# Nanobody mutations against NusG

A tyrosine on a strand of the antitermination protein NusG from Bacteroidota is the landmark of this site, with several residues of the starting nanobody's CDR2 loop gathered around it. The nanobody's CDR3 loop lies against a more highly charged patch.

Target sequence: MSTKWYAIYTRPRWEKKVHGLLSQKGIESYCPLNKIRRKWSDRIKLIEEPLFKSYVFVKVTDEDRTAVRMTNGVVNFVYWNGKPGVIKDKEIQSIQKFLGEYENVSLIKMDLQKDDRVVVAAGPLMDQEGKVIEVKNKVAKVVIESLGYILVADIDKNNLISI

Starting nanobody: AVQLQASGGGFVQPGGSLRLSCAASGFTFSSYSMGWFRQAPGKEREFVSYIDDLFGHTYYADSVKGRFTISRDNSKNTVYLQMNSLRAEDTATYYCAKDEQDYDDDDDEPYWYWGQGTQVTVSS

Structure prediction before any mutation:
């Protein structure tokens, strides 16, 4: 009843492997994958790569933290203000939904100051069913407040590709 | 074009300190993870340290843990390696590297873009 989503950081390029190892231990985890179409010299290849490079999410109780830390490739939990950072269930669901609908997703760091050209939509992203809150200027955005990041996708490119 | 220019190497006595710098250009520095590698004569290039772009977490090879500190300054497009308590075994050419963030379905090694190295020599 007291499981929570936490972020952990991993060895570089170990995100998928860590997710697999945690799954083998019966520990619920999520490695968000971004679908990227990459040009090679003579073709376009679809690649699924971690959206949050060097990070995996785990849903665990406090008692499970040692088992997570002892997993090969896990470096530690992400900490905010001296406490392991907690991600809301609805935020995880919003990431899953957004990555299911869009390809070539980008991350923009949230900044509550205007100087960094980060546009933060009013209202929480996690209000209902993970619905996209802001769609304008051919861009879809999803705000993940606990992580301090915004997921961004170009609607026109995604419409052409997904169909 | 991507350029990584490492500097700050030199001669130092055992127990001494050096600070390496790596100036980056030709890409959006704040969007990429960075690392340091080293290669001693006749040895394979080996991982030293890593700093990510999202939350700034750091990762170190066991041989340097507690003695070396990686950091970055996104306003200067620069990554640093502070090397303390240097040992003769730390003698190598040190390379700054950019994580290309290119993932394949294979289980290949991480794909790095390498800069020019700077020589560190630890000797009496």
């Amino acid at each position: 009843m007291s499981t929570k989503w936490y972020a952990i950081y991993t060895r570089p390029r170990w995100e998928k492997k860590v997710h697999g190892l945690l799954s083998q231990k019966g520990i619920e985890s999520y490695c968000p994958l971004n679908k990227i179409r990459r040009k090679w010299s003579d073709r376009i290849k679809l690649i699924e790569e971690p959206l949050f490079k060097s990070y995996v999410f785990v849903k665990v109780t406090d008692e499970d933290r040692t088992a997570v830390r002892m997993t090969n490739g896990v470096v530690n939990f992400v900490y905010w203000n001296g406490k392991p950072g907690v991600i809301k269930d609805k935020e995880i669901q919003s990431i899953q939904k957004f990555l299911g609908e869009y390809e070539n997703v980008s991350l923009i760091k949230m900044d509550l100051q205007k100087d960094d050209r980060v546009v933060v939509a009013a209202g929480p992203l996690m209000d209902q069913e993970g619905k996209v809150i802001e769609v304008k200027n051919k861009v879809a955005k999803v705000v993940i407040e606990s992580l301090g990041y915004i997921l961004v996708a170009d609607i026109d490119k995604n419409n052409l590709i997904s169909i | 074009a991507v350029q990584l220019q490492a500097s700050g190497g030199g001669f130092v006595q055992p127990g001494g300190s050096l600070r390496l710098s790596c100036a980056a250009s030709g890409f959006t520095f704040s969007s990429y993870s960075m690392g340091w590698f080293r290669q001693a004569p006749g040895k394979e290039r080996e991982f030293v340290s890593y700093i990510d772009d999202l939350f700034g977490h750091t990762y170190y090879a066991d041989s340097v843990k507690g003695r070396f500190t990686i950091s970055r300054d996104n306003s200067k497009n620069t990554v640093y390696l502070q090397m303390n308590s240097l040992r003769a075994e730390d003698t190598a050419t040190y390379y700054c590297a950019k994580d290309e963030q290119d993932y394949d379905d294979d289980d290949d090694e991480p794909y790095w873009y390498w800069g020019q190295g700077t020589q560190v020599t630890v000797s009496s």

All structures here are predicted, and every verdict on binding is computed from them rather than measured. Numbering runs sequentially along each chain, without an antibody scheme. Each candidate is one mutation of the baseline, the best design so far.

1. Q: Would D52M be predicted to make binding worse or better? A: Far worse. In CDR2, D52 packs against target Y55 and hydrogen-bonds to it, while the mutant has no reliable pose. Methionine is longer and a poor hydrogen-bond acceptor, so it probably cannot replace the carboxylate.

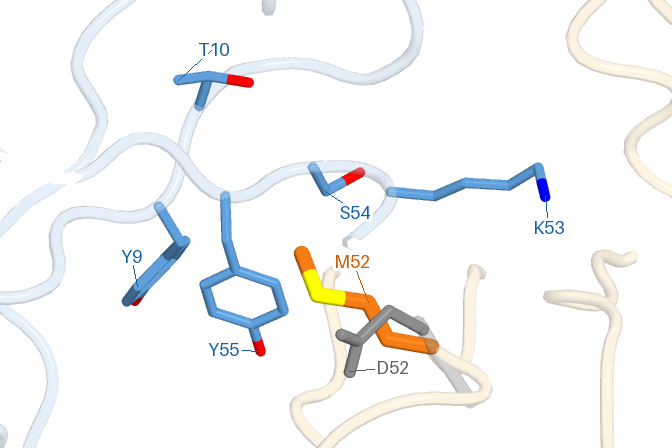
D52M near target Y9, K53 and Y55, with the old side chain gray, the new one orange and target residues blue. These views use one predicted model apiece and draw its polar contacts as dashes; the discussion ignores those that don't recur across predictions.

2. Q: Is Y59W an expected improvement over the baseline? A: No, it is a large step backward. Y59 of CDR2 rests against target V75. With tryptophan the complex becomes uncertain, perhaps because the double ring does not fit there.

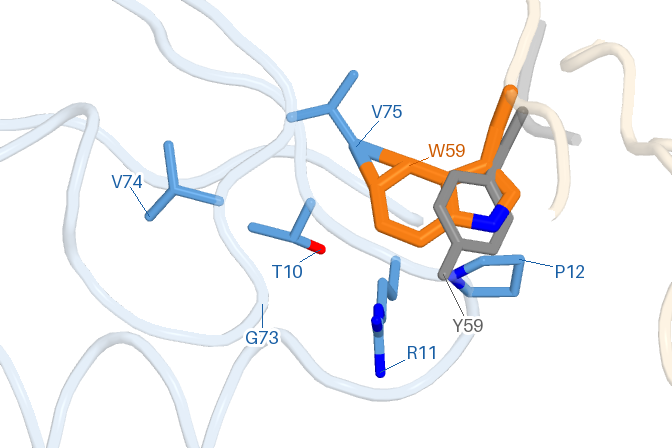
Y59W beside target R11, P12 and V75.

3. Q: How does D52S stack up against the baseline on predicted binding? A: Far behind it. The nanobody can no longer be placed with confidence. Serine can form hydrogen bonds, but it is shorter than aspartate and uncharged, and may fail to hold target Y55.

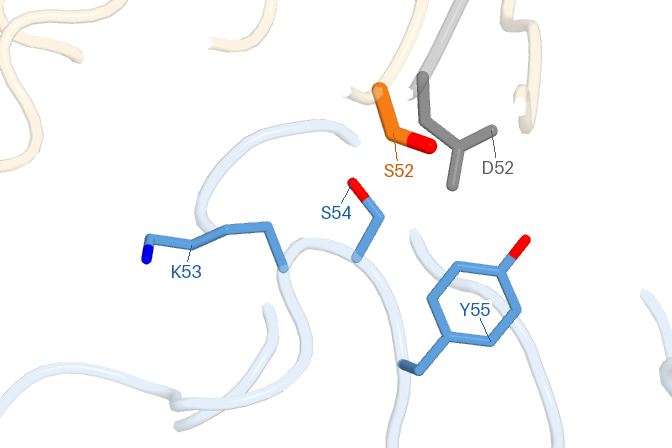
D52S beside target K53, S54 and Y55.

4. Q: In the model, does Y103F tighten or loosen the complex? A: It loosens it. In CDR3, Y103 lies against target R13, E49, P50 and K53 and hydrogen-bonds to E15 on a target helix. The mutant's pose is uncertain, but phenylalanine lacks only the hydroxyl, which suggests that the bond to E15 matters.

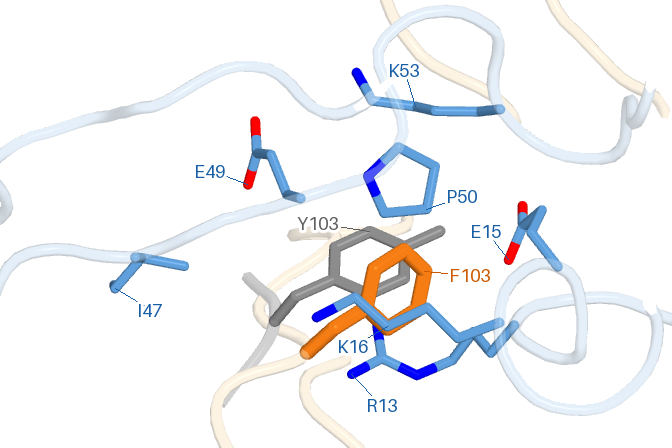
Y103F among target R13, E15, E49, P50 and K53.

5. Q: In computed binding, is L54F an improvement or a regression? A: A large regression. L54 of CDR2 nestles among target F52, Y55 and Y149, and its backbone hydrogen-bonds to Y149. No dependable pose emerges with phenylalanine, whose rigid ring may crowd this aromatic cluster.

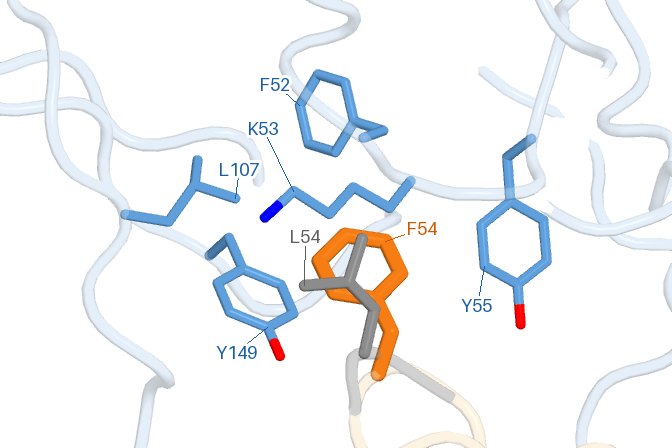
L54F among target F52, Y55, L107 and Y149.

6. Q: Is F55W expected to let the binder engage the target more strongly? A: No, much less strongly. The binder's F55, in CDR2, makes hydrophobic contact with target Y55, L147 and Y149. Tryptophan leaves the binding mode unresolved, possibly because it is too bulky for that patch.

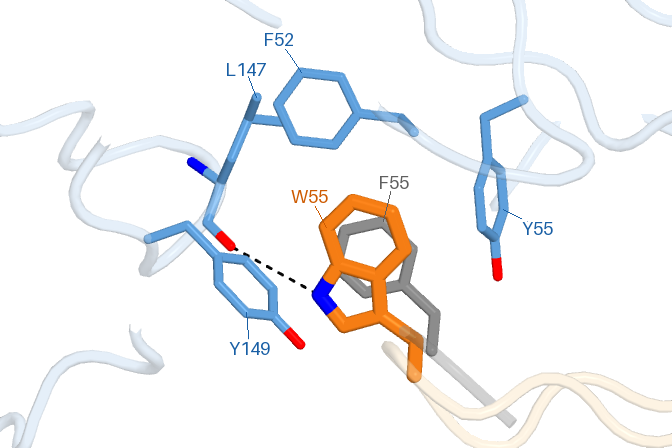
F55W near target F52, Y55, L147 and Y149.

7. Q: Would G56W make modelled binding worse or better? A: Worse. G56 only grazes target Y55, and the mutant cannot be placed reliably, so contacts explain little. CDR2 may need glycine's small size or backbone freedom here.

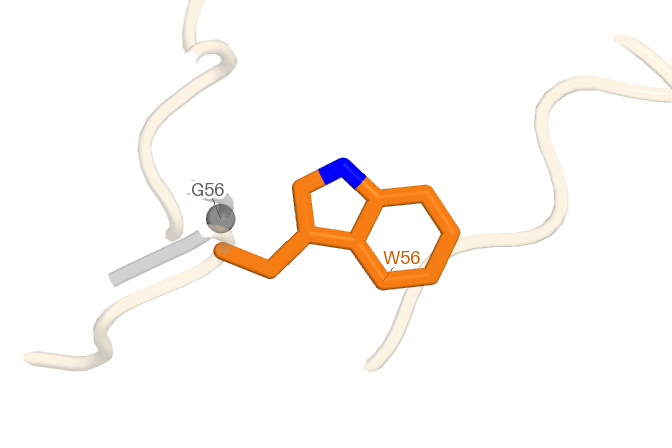
G56W, with no target residue close enough to draw.

8. Q: Is H57Q a predicted improvement over the baseline? A: Yes, and it is carried forward. H57 of CDR2 touches target Y9 and hydrogen-bonds to target Y55. Q57 packs against both rings and makes a backbone hydrogen bond with Y9, while binder D108 gains a salt bridge to target K17. The more flexible glutamine may let the loops settle more closely.

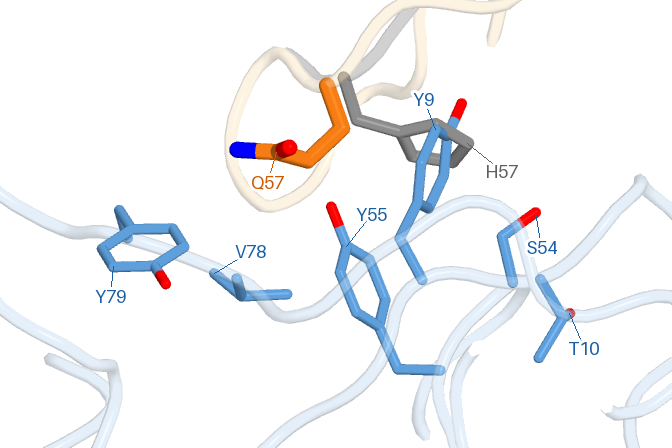
H57Q near target Y9, Y55 and V78.

9. Q: How does D99W compare with the baseline on computed binding? A: It falls far behind. D99 of CDR3 forms a salt bridge with target R13. Tryptophan replaces the negative charge with bulk, and either change could explain why no convincing complex results.

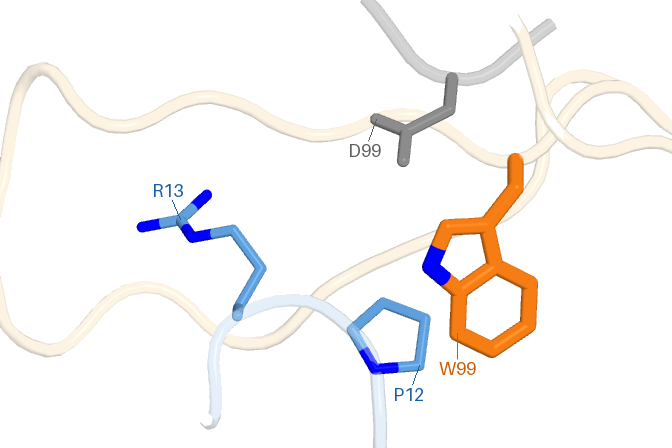
D99W beside target P12 and R13.

10. Q: Does F55V tighten or loosen the modelled complex? A: It loosens it greatly. In this baseline, binder F55 touches target Y55, W80, L147 and Y149, whereas the valine mutant has no settled pose. Since a larger and a smaller hydrophobic residue both do badly, the patch seems to select for phenylalanine's size and shape.

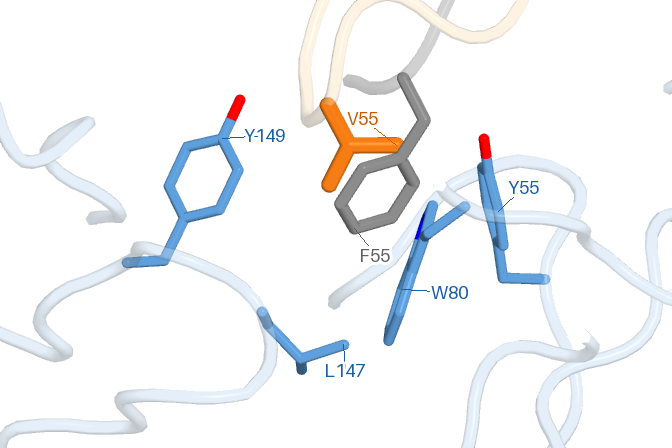
F55V near target Y55, W80, L147 and Y149.

11. Q: For predicted binding, is Y59E an improvement or a regression? A: A regression. Binder Y59 leans on target R11 and V75, but glutamate merely brushes target P12. Binder Q57 also loses its backbone bond with target Y9, and binder P110 its contact with target R13. Tyrosine's fit appears to be worth more than a negative charge near R11.

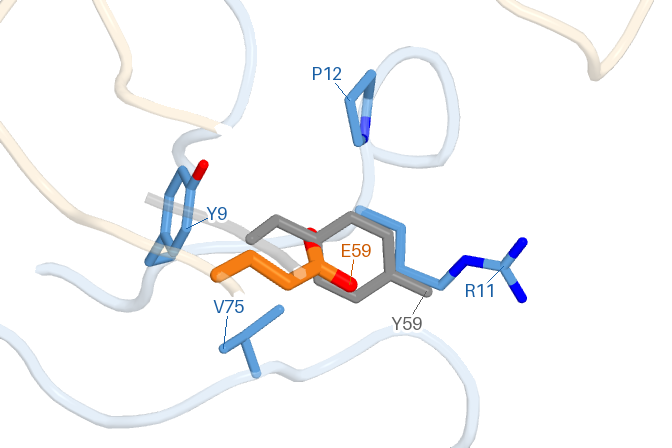
Y59E near target Y9, R11, P12 and V75.

12. Q: In the model, does D99Y let the binder engage the target more strongly? A: No, far less strongly. Tyrosine cannot reproduce the salt bridge to target R13, and the pose becomes doubtful. A hydroxyl on a large ring is apparently no substitute for a carboxylate.

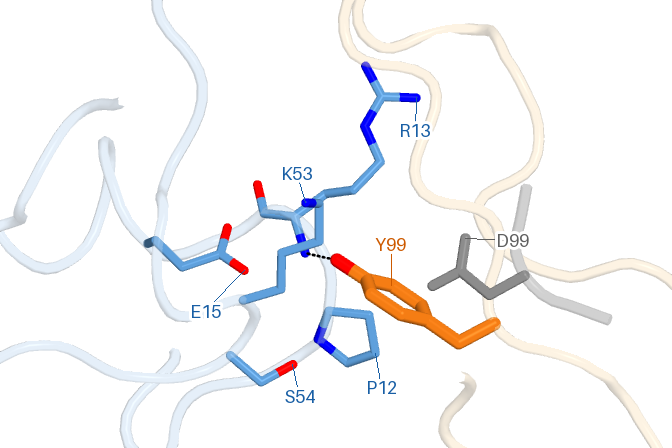
D99Y near target P12, R13, E15 and K53.

13. Q: Would D99G be expected to make binding worse or better? A: Far worse. Glycine keeps no lasting target contact, and the binder also loses Y50's packing with target P12, Y59's with target R11, and Q57's backbone bond with target Y9. A new contact between binder D104 and target W40 does not compensate. Glycine adds no bulk, so the missing salt bridge to R13 is the likely problem common to all three replacements.

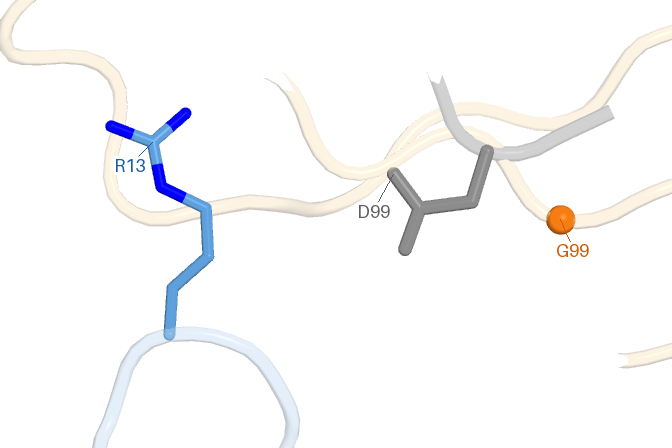
D99G beside target R13.

14. Q: Does D52G improve on the baseline's computed binding? A: No, it is a long step backward. Binder D52 sits against target Y9 and Y55 and hydrogen-bonds to the latter. Glycine removes the side chain and leaves no trustworthy pose, suggesting that aspartate helps anchor CDR2.

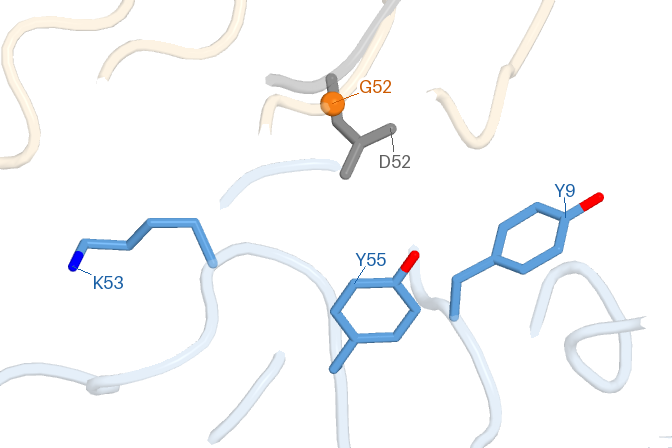
D52G near target Y9, K53 and Y55.

15. Q: How does W112Y stack up against the baseline on modelled binding? A: Ahead of it, so it joins H57Q in the baseline. Neither residue at this CDR3 position makes steady contact with the target, so contacts do not explain the gain. An effect on the loop's shape is possible.

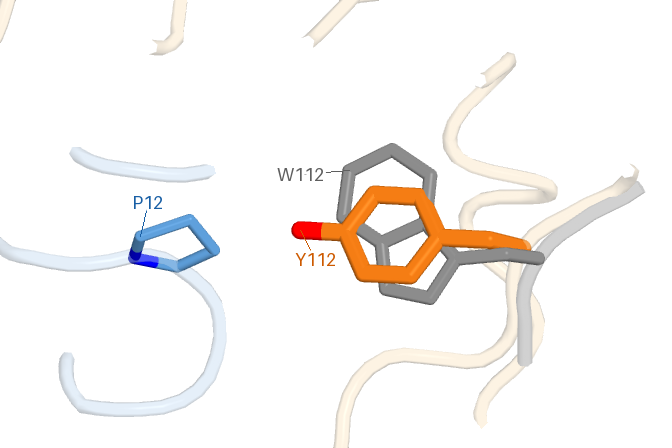
W112Y with target P12.

16. Q: Does Y112R tighten or loosen the predicted complex? A: It loosens it greatly. Like tyrosine, arginine has no persistent target contact, so the cause is again unclear. CDR3 may rely on an aromatic ring here for internal support, with tyrosine fitting better than tryptophan.

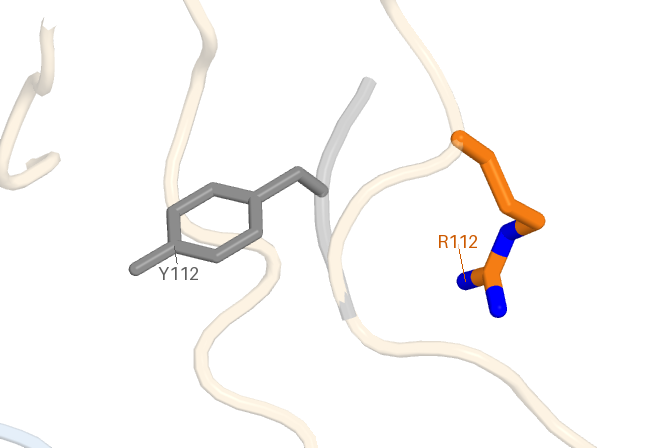
Y112R, with the old binder laid onto the new pose and no target residue close enough to draw.

17. Q: In expected binding, is D52Q an improvement or a regression? A: A large regression. Aspartate's contacts with target Y9 and Y55 give way to an uncertain pose. Glutamine is polar, but longer and neutral. Together with methionine, serine and glycine, it suggests that this position needs aspartate's combination of reach and charge.

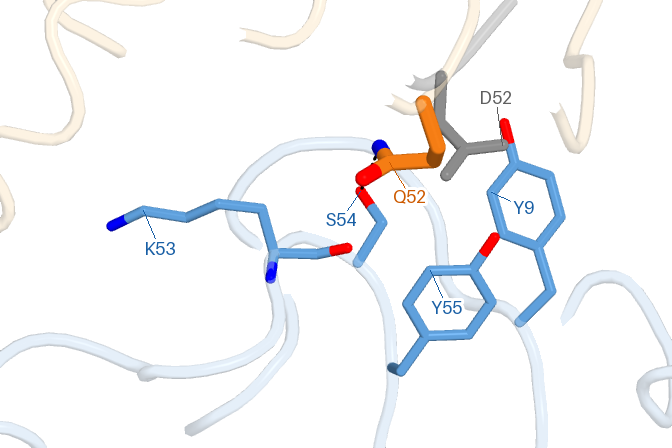
D52Q near target Y9, K53, S54 and Y55.

18. Q: Is D104R predicted to let the binder engage the target more strongly? A: Yes, more strongly, and it is kept. D104 of CDR3 only skims target W40, K45 and I47, and arginine finds no steady partner. However, binder D102 regains the salt bridge to target R38 that it makes in the starting design. The benefit may be indirect, with a positive charge easing repulsion within this very acidic loop.

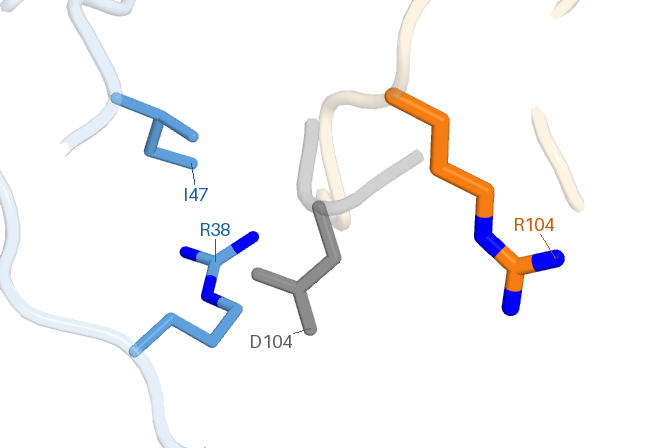
D104R near target R38 and I47.

The best design overall is H57Q/W112Y/D104R, which is predicted to bind far better than the start and has a confidently modelled interface.

Final sequence: AVQLQASGGGFVQPGGSLRLSCAASGFTFSSYSMGWFRQAPGKEREFVSYIDDLFGQTYYADSVKGRFTISRDNSKNTVYLQMNSLRAEDTATYYCAKDEQDYRDDDDEPYYYWGQGTQVTVSS

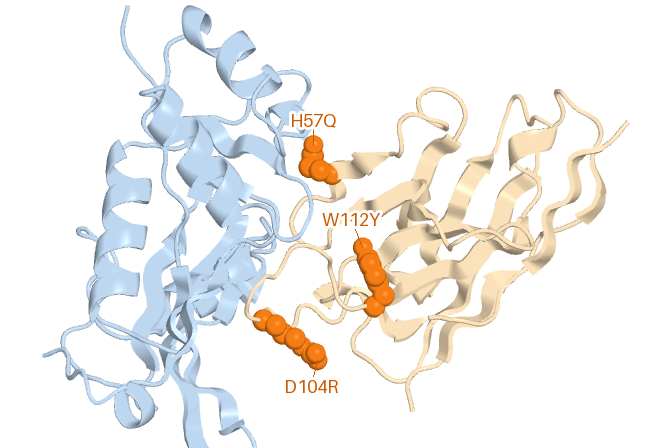
The whole final complex, with the target pale blue, the binder pale orange and the side chains of H57Q/W112Y/D104R as orange spheres.

The predictions favor a closely fitted CDR2 around target Y55. That means aspartate at binder position 52 for the hydrogen bond, leucine at 54 and phenylalanine at 55 for the hydrophobic patch, glutamine at 57 against target Y9, and tyrosine at 59 against target R11, P12 and V75.

In CDR3 they favor polar and charged partners: binder D99 for target R13, and the hydroxyl of binder Y103 for target E15. Binder D102, D105 and D108 also pair with target R38, K45 and K17 respectively, although no candidate mutates them. Tyrosine at 112 and arginine at 104 are preferred without steady contacts of their own. The changes to avoid, by these predictions, are removing the carboxylate at 52 or 99, adding bulk at 54, 55, 56 or 59, shrinking 55, dropping the hydroxyl at 103, and placing glutamate at 59 or arginine at 112.